A binder for this site on the deazaflavin-dependent nitroreductase of Mycobacteriaceae had to suit several kinds of chemistry at once. The target offered helices rich in phenylalanine and other nonpolar residues, a strand with backbone groups free for hydrogen bonding, and loops carrying prolines and hydroxyls, with lysines and arginines scattered among them.

The target sequence was: MAYLKPPWFTRRIFNRVAMRFGMGQTLTVTRRQSGRVQQIPVVVPEVDGVRYLVSTRGESDWVKNVRARPRVTVGTTAYVAVEIPVEQRAPVLAAYRPLAGKVADSYWRRLPDDADHPVFALTPAP

The starting design was a three-helix minibinder of 64 residues: SEEELERALKEFLQYLFAGEVDLGGEDMSEEERERLFQKLAEAFAKIAGMSVEEAKKVLESLLN

Here is the predicted structure of the unmutated complex.
Amino acid sequence: MAYLKPPWFTRRIFNRVAMRFGMGQTLTVTRRQSGRVQQIPVVVPEVDGVRYLVSTRGESDWVKNVRARPRVTVGTTAYVAVEIPVEQRAPVLAAYRPLAGKVADSYWRRLPDDADHPVFALTPAP
Amino acid sequence: SEEELERALKEFLQYLFAGEVDLGGEDMSEEERERLFQKLAEAFAKIAGMSVEEAKKVLESLLN
Repeated sequence: MAYLKPPWFTRRIFNRVAMRFGMGQTLTVTRRQSGRVQQIPVVVPEVDGVRYLVSTRGESDWVKNVRARPRVTVGTTAYVAVEIPVEQRAPVLAAYRPLAGKVADSYWRRLPDDADHPVFALTPAP
Repeated sequence: SEEELERALKEFLQYLFAGEVDLGGEDMSEEERERLFQKLAEAFAKIAGMSVEEAKKVLESLLN
């Protein structure tokens, strides 16, 4: 009986908990090699009216996918993700870390350099 | 208690955000999806202070 979980199982668990507490959204990106979608739970900081994606773990698969295919969806809204340079990241990271909680603090201890935390500004899709 | 469960579920969400957890999908095999659920249940069990078996039941109950 080990293989009873349908493809939506984990996503639905996440969505039910996120909805219960009004926390987080689903990021949908296109995998750079296969063209299939990847769905990641995210919190989306907002600084001066602009929303951002932040990577806690650095050069993960979703970051590479967004760089290759910058049209993304957050919840149901389409955006073009534009990576911002390291020197502009600090205010976004400061807004992000409280939303991501204690687990993010452990990642920052291991990766304290802003250069290890990619940030993308979300601009409306044309 | 209900307050402890709510705290644990909020911490679990934060674990998912910071960990950049792939929620799975059609391109994951059934074995990969089961391993993902096992990993998530283990994380929630640690956060909530319960057994992995209890954690699986709690997480599955959210689908009802």

All structures and binding effects described here were computed, and however believable they seem, none was measured. Each mutant was built on the best design so far, called the template, and compared with it.

The first mutant was Q14R/L23F/G24N. In the binder's first helix, Q14 lay against target A100 and G101. In the following loop, L23 nestled among target R11, F14, Q39 and P41 and paired its backbone with Q39, while binder G24 had no steady partner. Predicted binding was weaker. The mutant could not be placed reliably on the target, so contacts offered no explanation.

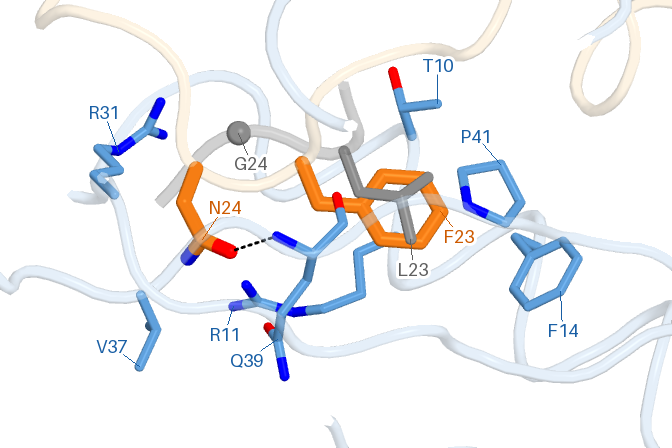
L23F and G24N are shown near target R11, F14, Q39 and P41, with old side chains in gray, new ones in orange and target residues in blue. Throughout, dashed lines are the polar contacts of just the one model drawn; the text goes by what most predictions agree on, which may be fewer bonds.

E6W/F17Y/D22H altered two acids and an aromatic ring. Binder E6 and D22 formed salt bridges with target R20 and R31, respectively, and F17, late in the first helix, spanned target F14, M23, G24 and P41 through V43. This mutant scored far below the template and had no dependable binding geometry. Removing acids that faced arginines may have been costly, but that effect could not be separated from the added hydroxyl at position 17.

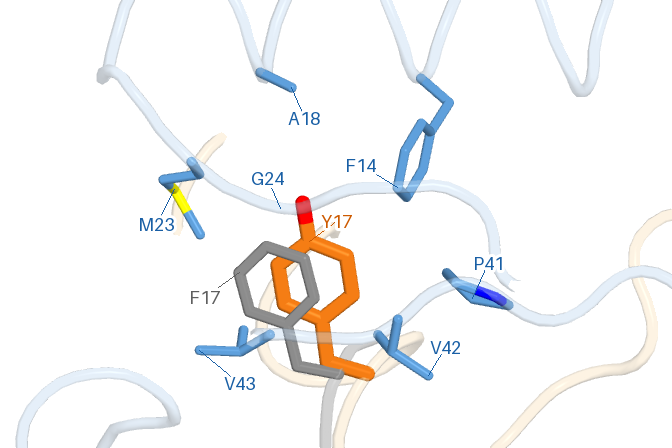
F17Y is shown among target F14, M23, P41, V42 and V43.

E60K reversed a charge in the third helix, where the glutamate had paired with target K5. The change weakened predicted binding. The lysine found no lasting partner, and binder R33 lost its hydrogen bond to the backbone of target K5 while sitting near that residue's like charge. This end of the target probably suited an acid better than another base.

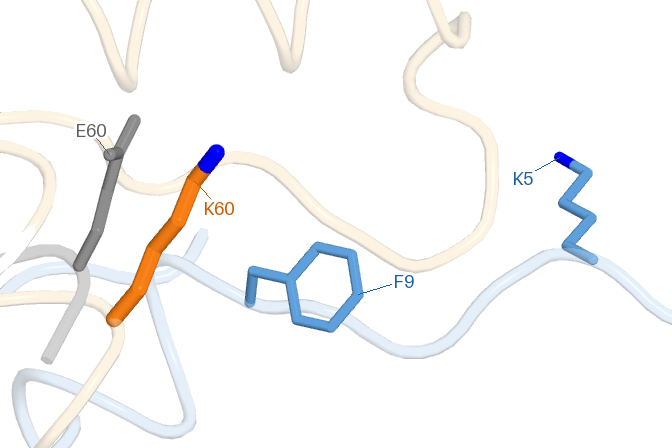
E60K is shown with target K5 and F9.

In L9E/Q14S/D22H, the first-helix leucine had rested on target V17 and F21, the glutamine had met target A100 and G101, and the aspartate had paired with target R31. Predicted binding was much weaker, and the binder's position became uncertain. Putting a carboxylate against nonpolar side chains was a plausible cause, though it was not tested alone.

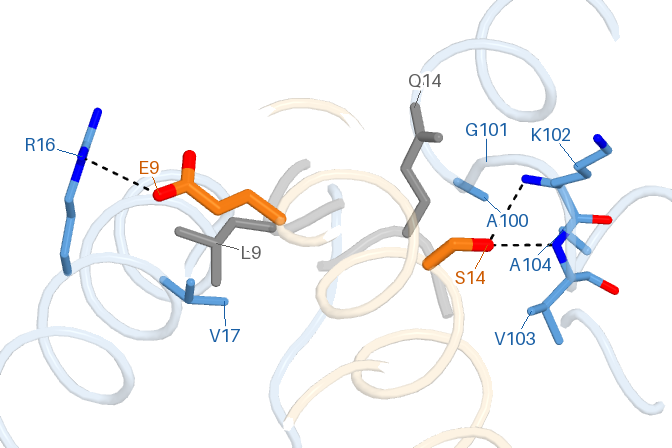
Q14S and L9E are shown near target V17, A100 and G101.

E20W replaced a glutamate just past the first helix. It had hydrogen-bonded to target S55, S60 and W62 and to the backbone of T56 and R57. The mutant scored far below the template, with no trustworthy model of the complex. A carboxylate can accept hydrogen bonds from several directions, and a bulky indole presumably could not satisfy this cluster of donors.

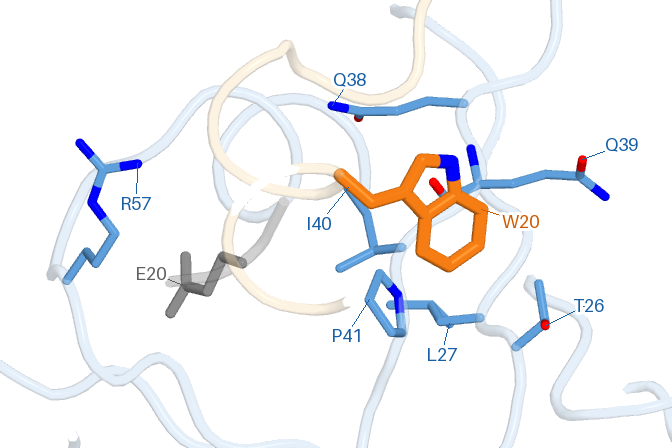
E20W, overlaid on the template's pose, is shown with target T26, Q39, I40, P41 and R57.

At the binder's C-terminus, N64H changed a residue that only grazed target R16. Predicted binding was essentially unchanged, and the template was kept. Histidine brushed the same arginine just as lightly, suggesting that neither side chain contributed much.

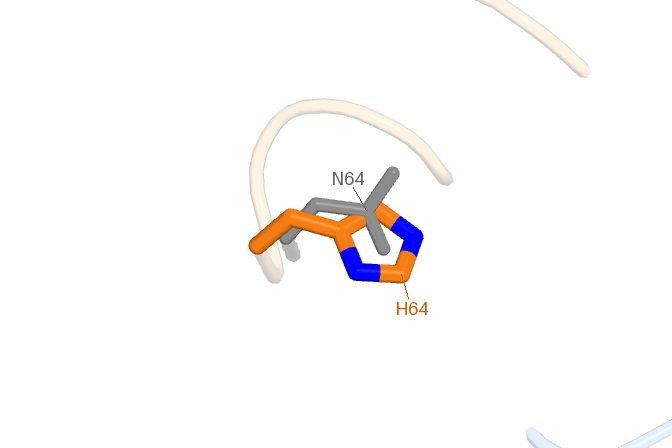
N64H is shown with no target residue near enough to draw.

E11W put a large ring on the first helix, where the glutamate had been just within reach of target K102. It scored below the template. The tryptophan merely skimmed target V103, while binder E26 left target P7 and binder R33 lost its bond to the backbone of target K5. The change apparently gave up a charge suited to a nearby lysine and buried little in return.

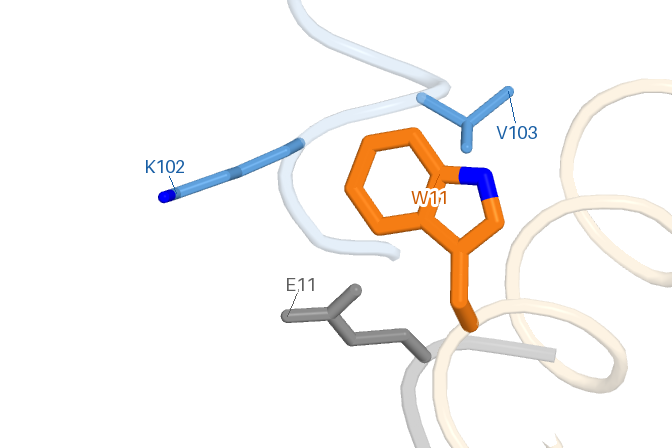
E11W is shown beside target K102 and V103.

L9W/L16Y/D22H enlarged two first-helix leucines, L9 against target V17 and F21 and L16 against target F14 and P41, and removed the salt bridge to target R31. Predicted binding fell sharply, and no reliable placement emerged. The rings may have crowded the helix face. Every mutant containing D22H had fared badly, but always alongside other changes, so its share remained unknown.

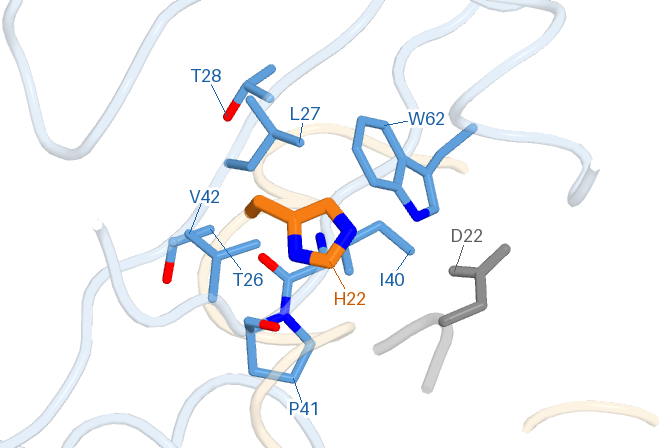
D22H, overlaid on the template's pose, is shown with target T26, I40, P41 and W62.

L16M exchanged the branched leucine on target F14 and P41 for an unbranched side chain of similar size. Predicted binding was stronger, and this mutant became the template. Methionine kept both partners. Elsewhere, binder E11 gained a salt bridge with target K102, and binder L9 and L13 reached target R20 and F21, although binder E6 and R33 lost some contact. A more flexible side chain may have let the helix settle better.

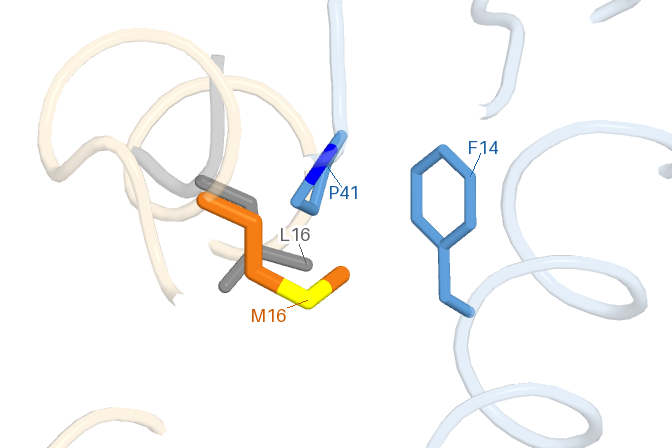
L16M is shown against target F14 and P41.

Next door, F17V shrank the side chain that stretched from target F14, M23 and G24 to P41 through V43. The mutant scored above the template and replaced it, carrying L16M along. Valine touched only target P41, V42 and V43. Binder M16 let go of target P41, but binder L23 gained target T26 and I40. The smaller residue perhaps allowed the loop to lie closer to the target's strands, showing how a position can lose contacts while the design improves.

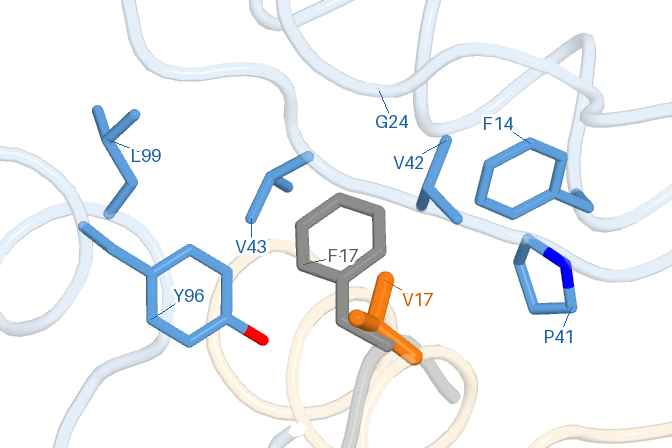
F17V is shown with target F14, P41, V42 and V43.

G25L added a side chain to a loop glycine that had only slight contact with target P7. The result was about level with the template, so the change was not kept. Leucine lay on target P7 and F9, and binder V21 met target T10, yet the extra contact brought no clear predicted benefit.

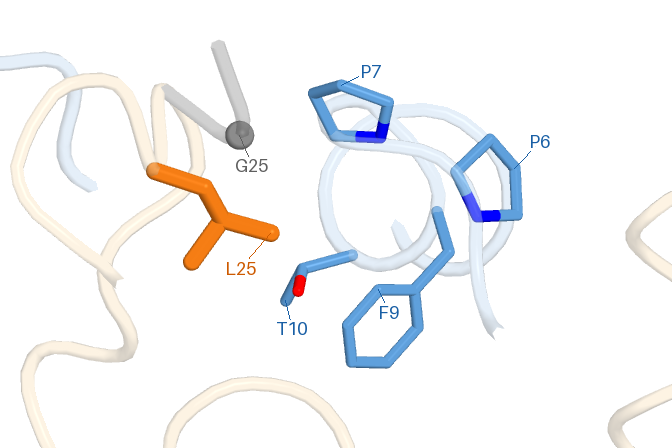
G25L is shown near target P6, P7, F9 and T10.

L62D introduced an acid late in the third helix, where leucine leaned on target I13 and R16 and hydrogen-bonded to R16 through its backbone. Predicted binding was far weaker. The aspartate kept neither partner and only brushed target R11. Even with arginines nearby, a short charged group seemed a poor substitute for nonpolar cover over target I13.

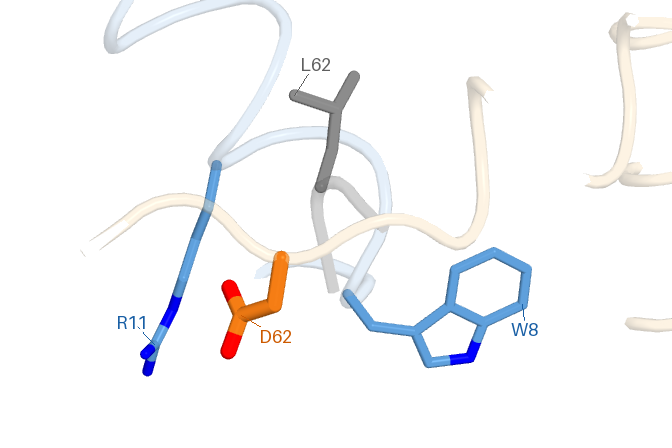
L62D is shown near target W8 and R11, with the template overlaid on the mutant's pose.

G24N/G25L/L63A combined two earlier loop changes with a shorter side chain in the third helix. Binder G24 had lightly touched target R11 and Q39, G25 had grazed target P7, and L63 had covered target F9, R12 and I13. The combination scored above the template, and all three changes were carried forward. N24 made only glancing contacts, while L25 rested on target P7 and F9 and formed a backbone-to-backbone hydrogen bond with P7. A63 retained target I13 and its backbone bond to target R12, and binder V21 and D22 engaged target T10. A better-seated loop was a possible reason. Since G25L alone had been neutral, the gain appeared to need at least one of its companions.

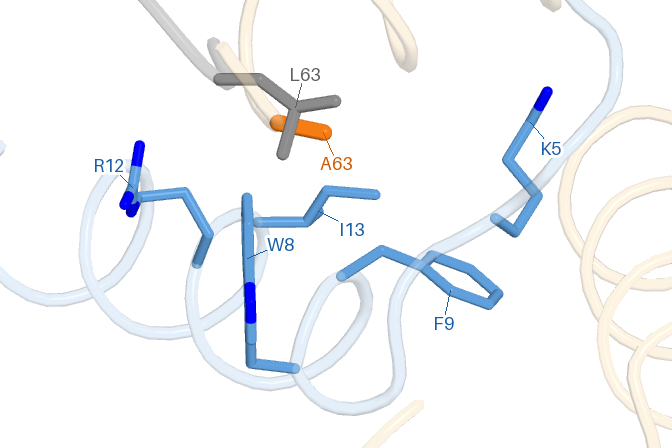
L63A is shown with target F9, R12 and I13.

E30S removed a second-helix acid that had scarcely reached target L4. It scored far below the template. Serine made closer contact with that leucine, but binder V21 and D22 came away from target T10, and binder L25 lost its backbone bond to target P7. The glutamate may have supported the loop indirectly, although its own contacts did not explain so large an effect.

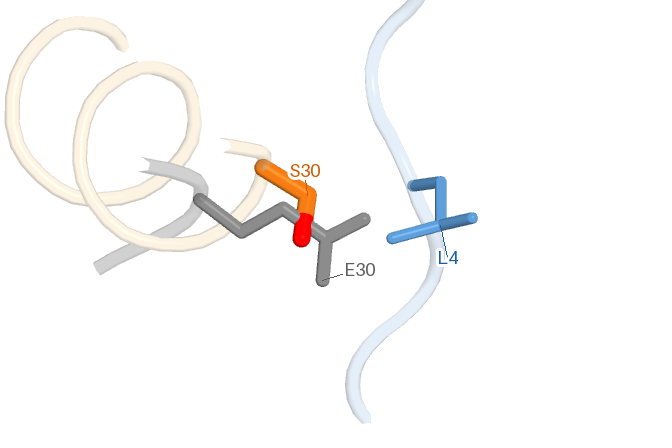
E30S is shown beside target L4.

E2L/L13G/E20W ranged along the first helix and beyond. E2 had sat at the edge of target R20, L13 had fitted among target F14, V17, A18 and M23, and E20 had hydrogen-bonded to target S60 and W62. Predicted binding was much weaker, with no well-defined complex. E20W had already been damaging alone, and glycine at position 13 would be expected to leave a cavity and loosen the helix.

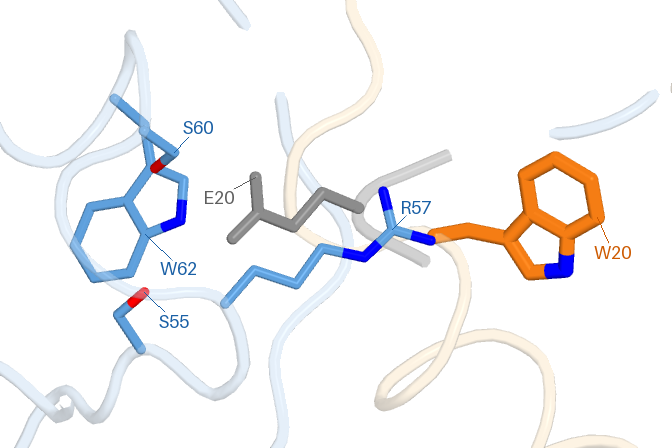
E20W is shown with target S55, R57, S60 and W62.

M16Q/L23D/E34W made two nonpolar positions polar and one acid aromatic. M16 had touched target F14, L23 had filled the space between target T10, R11, F14, T26 and Q39 through P41, and second-helix E34 had paired with target K5. The mutant fell far below the template and could not be positioned with any certainty. Burying aspartate in place of leucine was probably expensive, though any of the changes could have contributed.

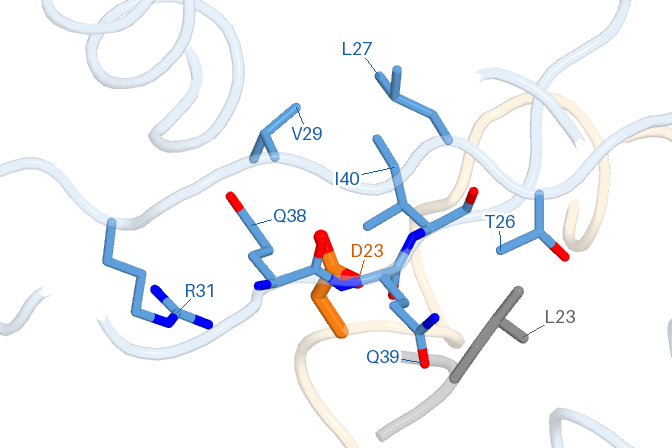
L23D, overlaid on the template's pose, is shown with target T26, R31, Q39 and I40.

R33M removed the charge from a second-helix residue that lay along target K5, P6 and P7. Predicted binding weakened. Methionine kept target P7 and reached F9, but left K5 and P6. Arginine's length and polar tip may have been a better match for this stretch of the target's N-terminal loop.

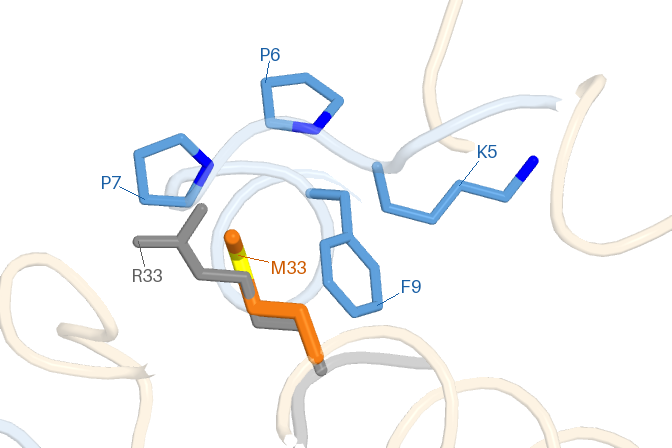
R33M is shown with target K5, P6, P7 and F9.

G19K/L23Y/R33E changed the glycine ending the first helix, whose backbone bonded to target R57, along with the leucine beside target F14 and Q39 and the arginine on target K5 through P7. It scored far below the template. K19 preserved the backbone bond, Y23 kept most of leucine's partners and hydrogen-bonded to target T26, and E33 turned to bond with target T10. However, binder V21 and D22 lost target T10, and binder L25 lost its backbone bond to target P7. The same losses had accompanied E30S, suggesting that the new hydrogen bonds could not make up for an unseated loop.

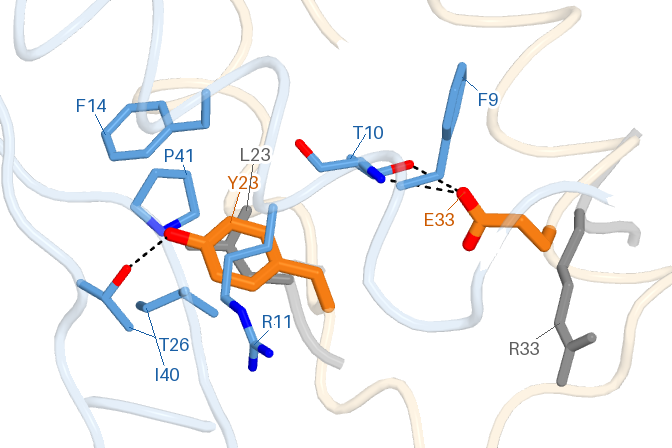
L23Y and R33E are shown with target T10, F14, T26, I40 and P41.

The best design overall was L16M/F17V/G24N/G25L/L63A, whose predicted binding was far stronger than that of the start. Its sequence was: SEEELERALKEFLQYMVAGEVDLNLEDMSEEERERLFQKLAEAFAKIAGMSVEEAKKVLESLAN

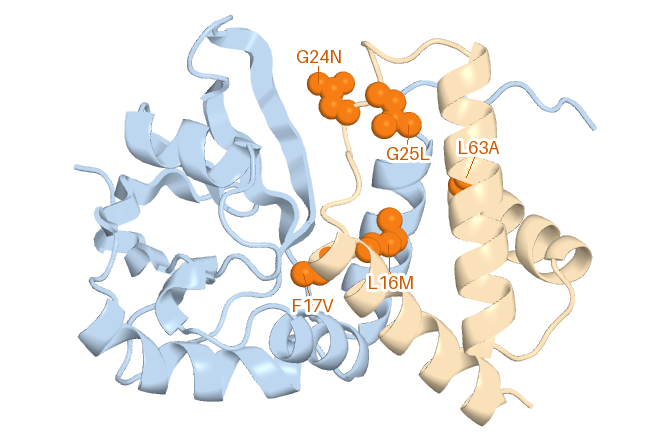
The whole final complex is shown with the target in pale blue, the binder in pale orange and the side chains that differ from the start as orange spheres.

For this target, the predictions favored a first helix with moderately sized nonpolar side chains. Binder L9 and L13 covered the target helix around F14 and V17, methionine was preferred to leucine at position 16, and valine was preferred to phenylalanine at position 17, against target P41 through V43. In the loop, they favored glutamate at position 20 for target S60 and W62, leucine at 23 beside the target strand, and backbone hydrogen bonds to target Q39, T10 and P7. Binder N24, L25 and A63 were supported only as a set.

Farther along the binder, the predictions favored keeping E30, R33 and a leucine at 62 over target I13. Acids also lined up with the target's basic residues, as binder E6, D27 and E34 did with target R20, R36 and K5. The single changes to avoid were tryptophan at 11 or 20, serine at 30, methionine at 33, lysine at 60 and aspartate at 62, while the case against charges or rings at 9 and 23 rested on combined mutants. Overall, a snug helix and a well-seated loop appeared to matter more to predicted binding than added bulk.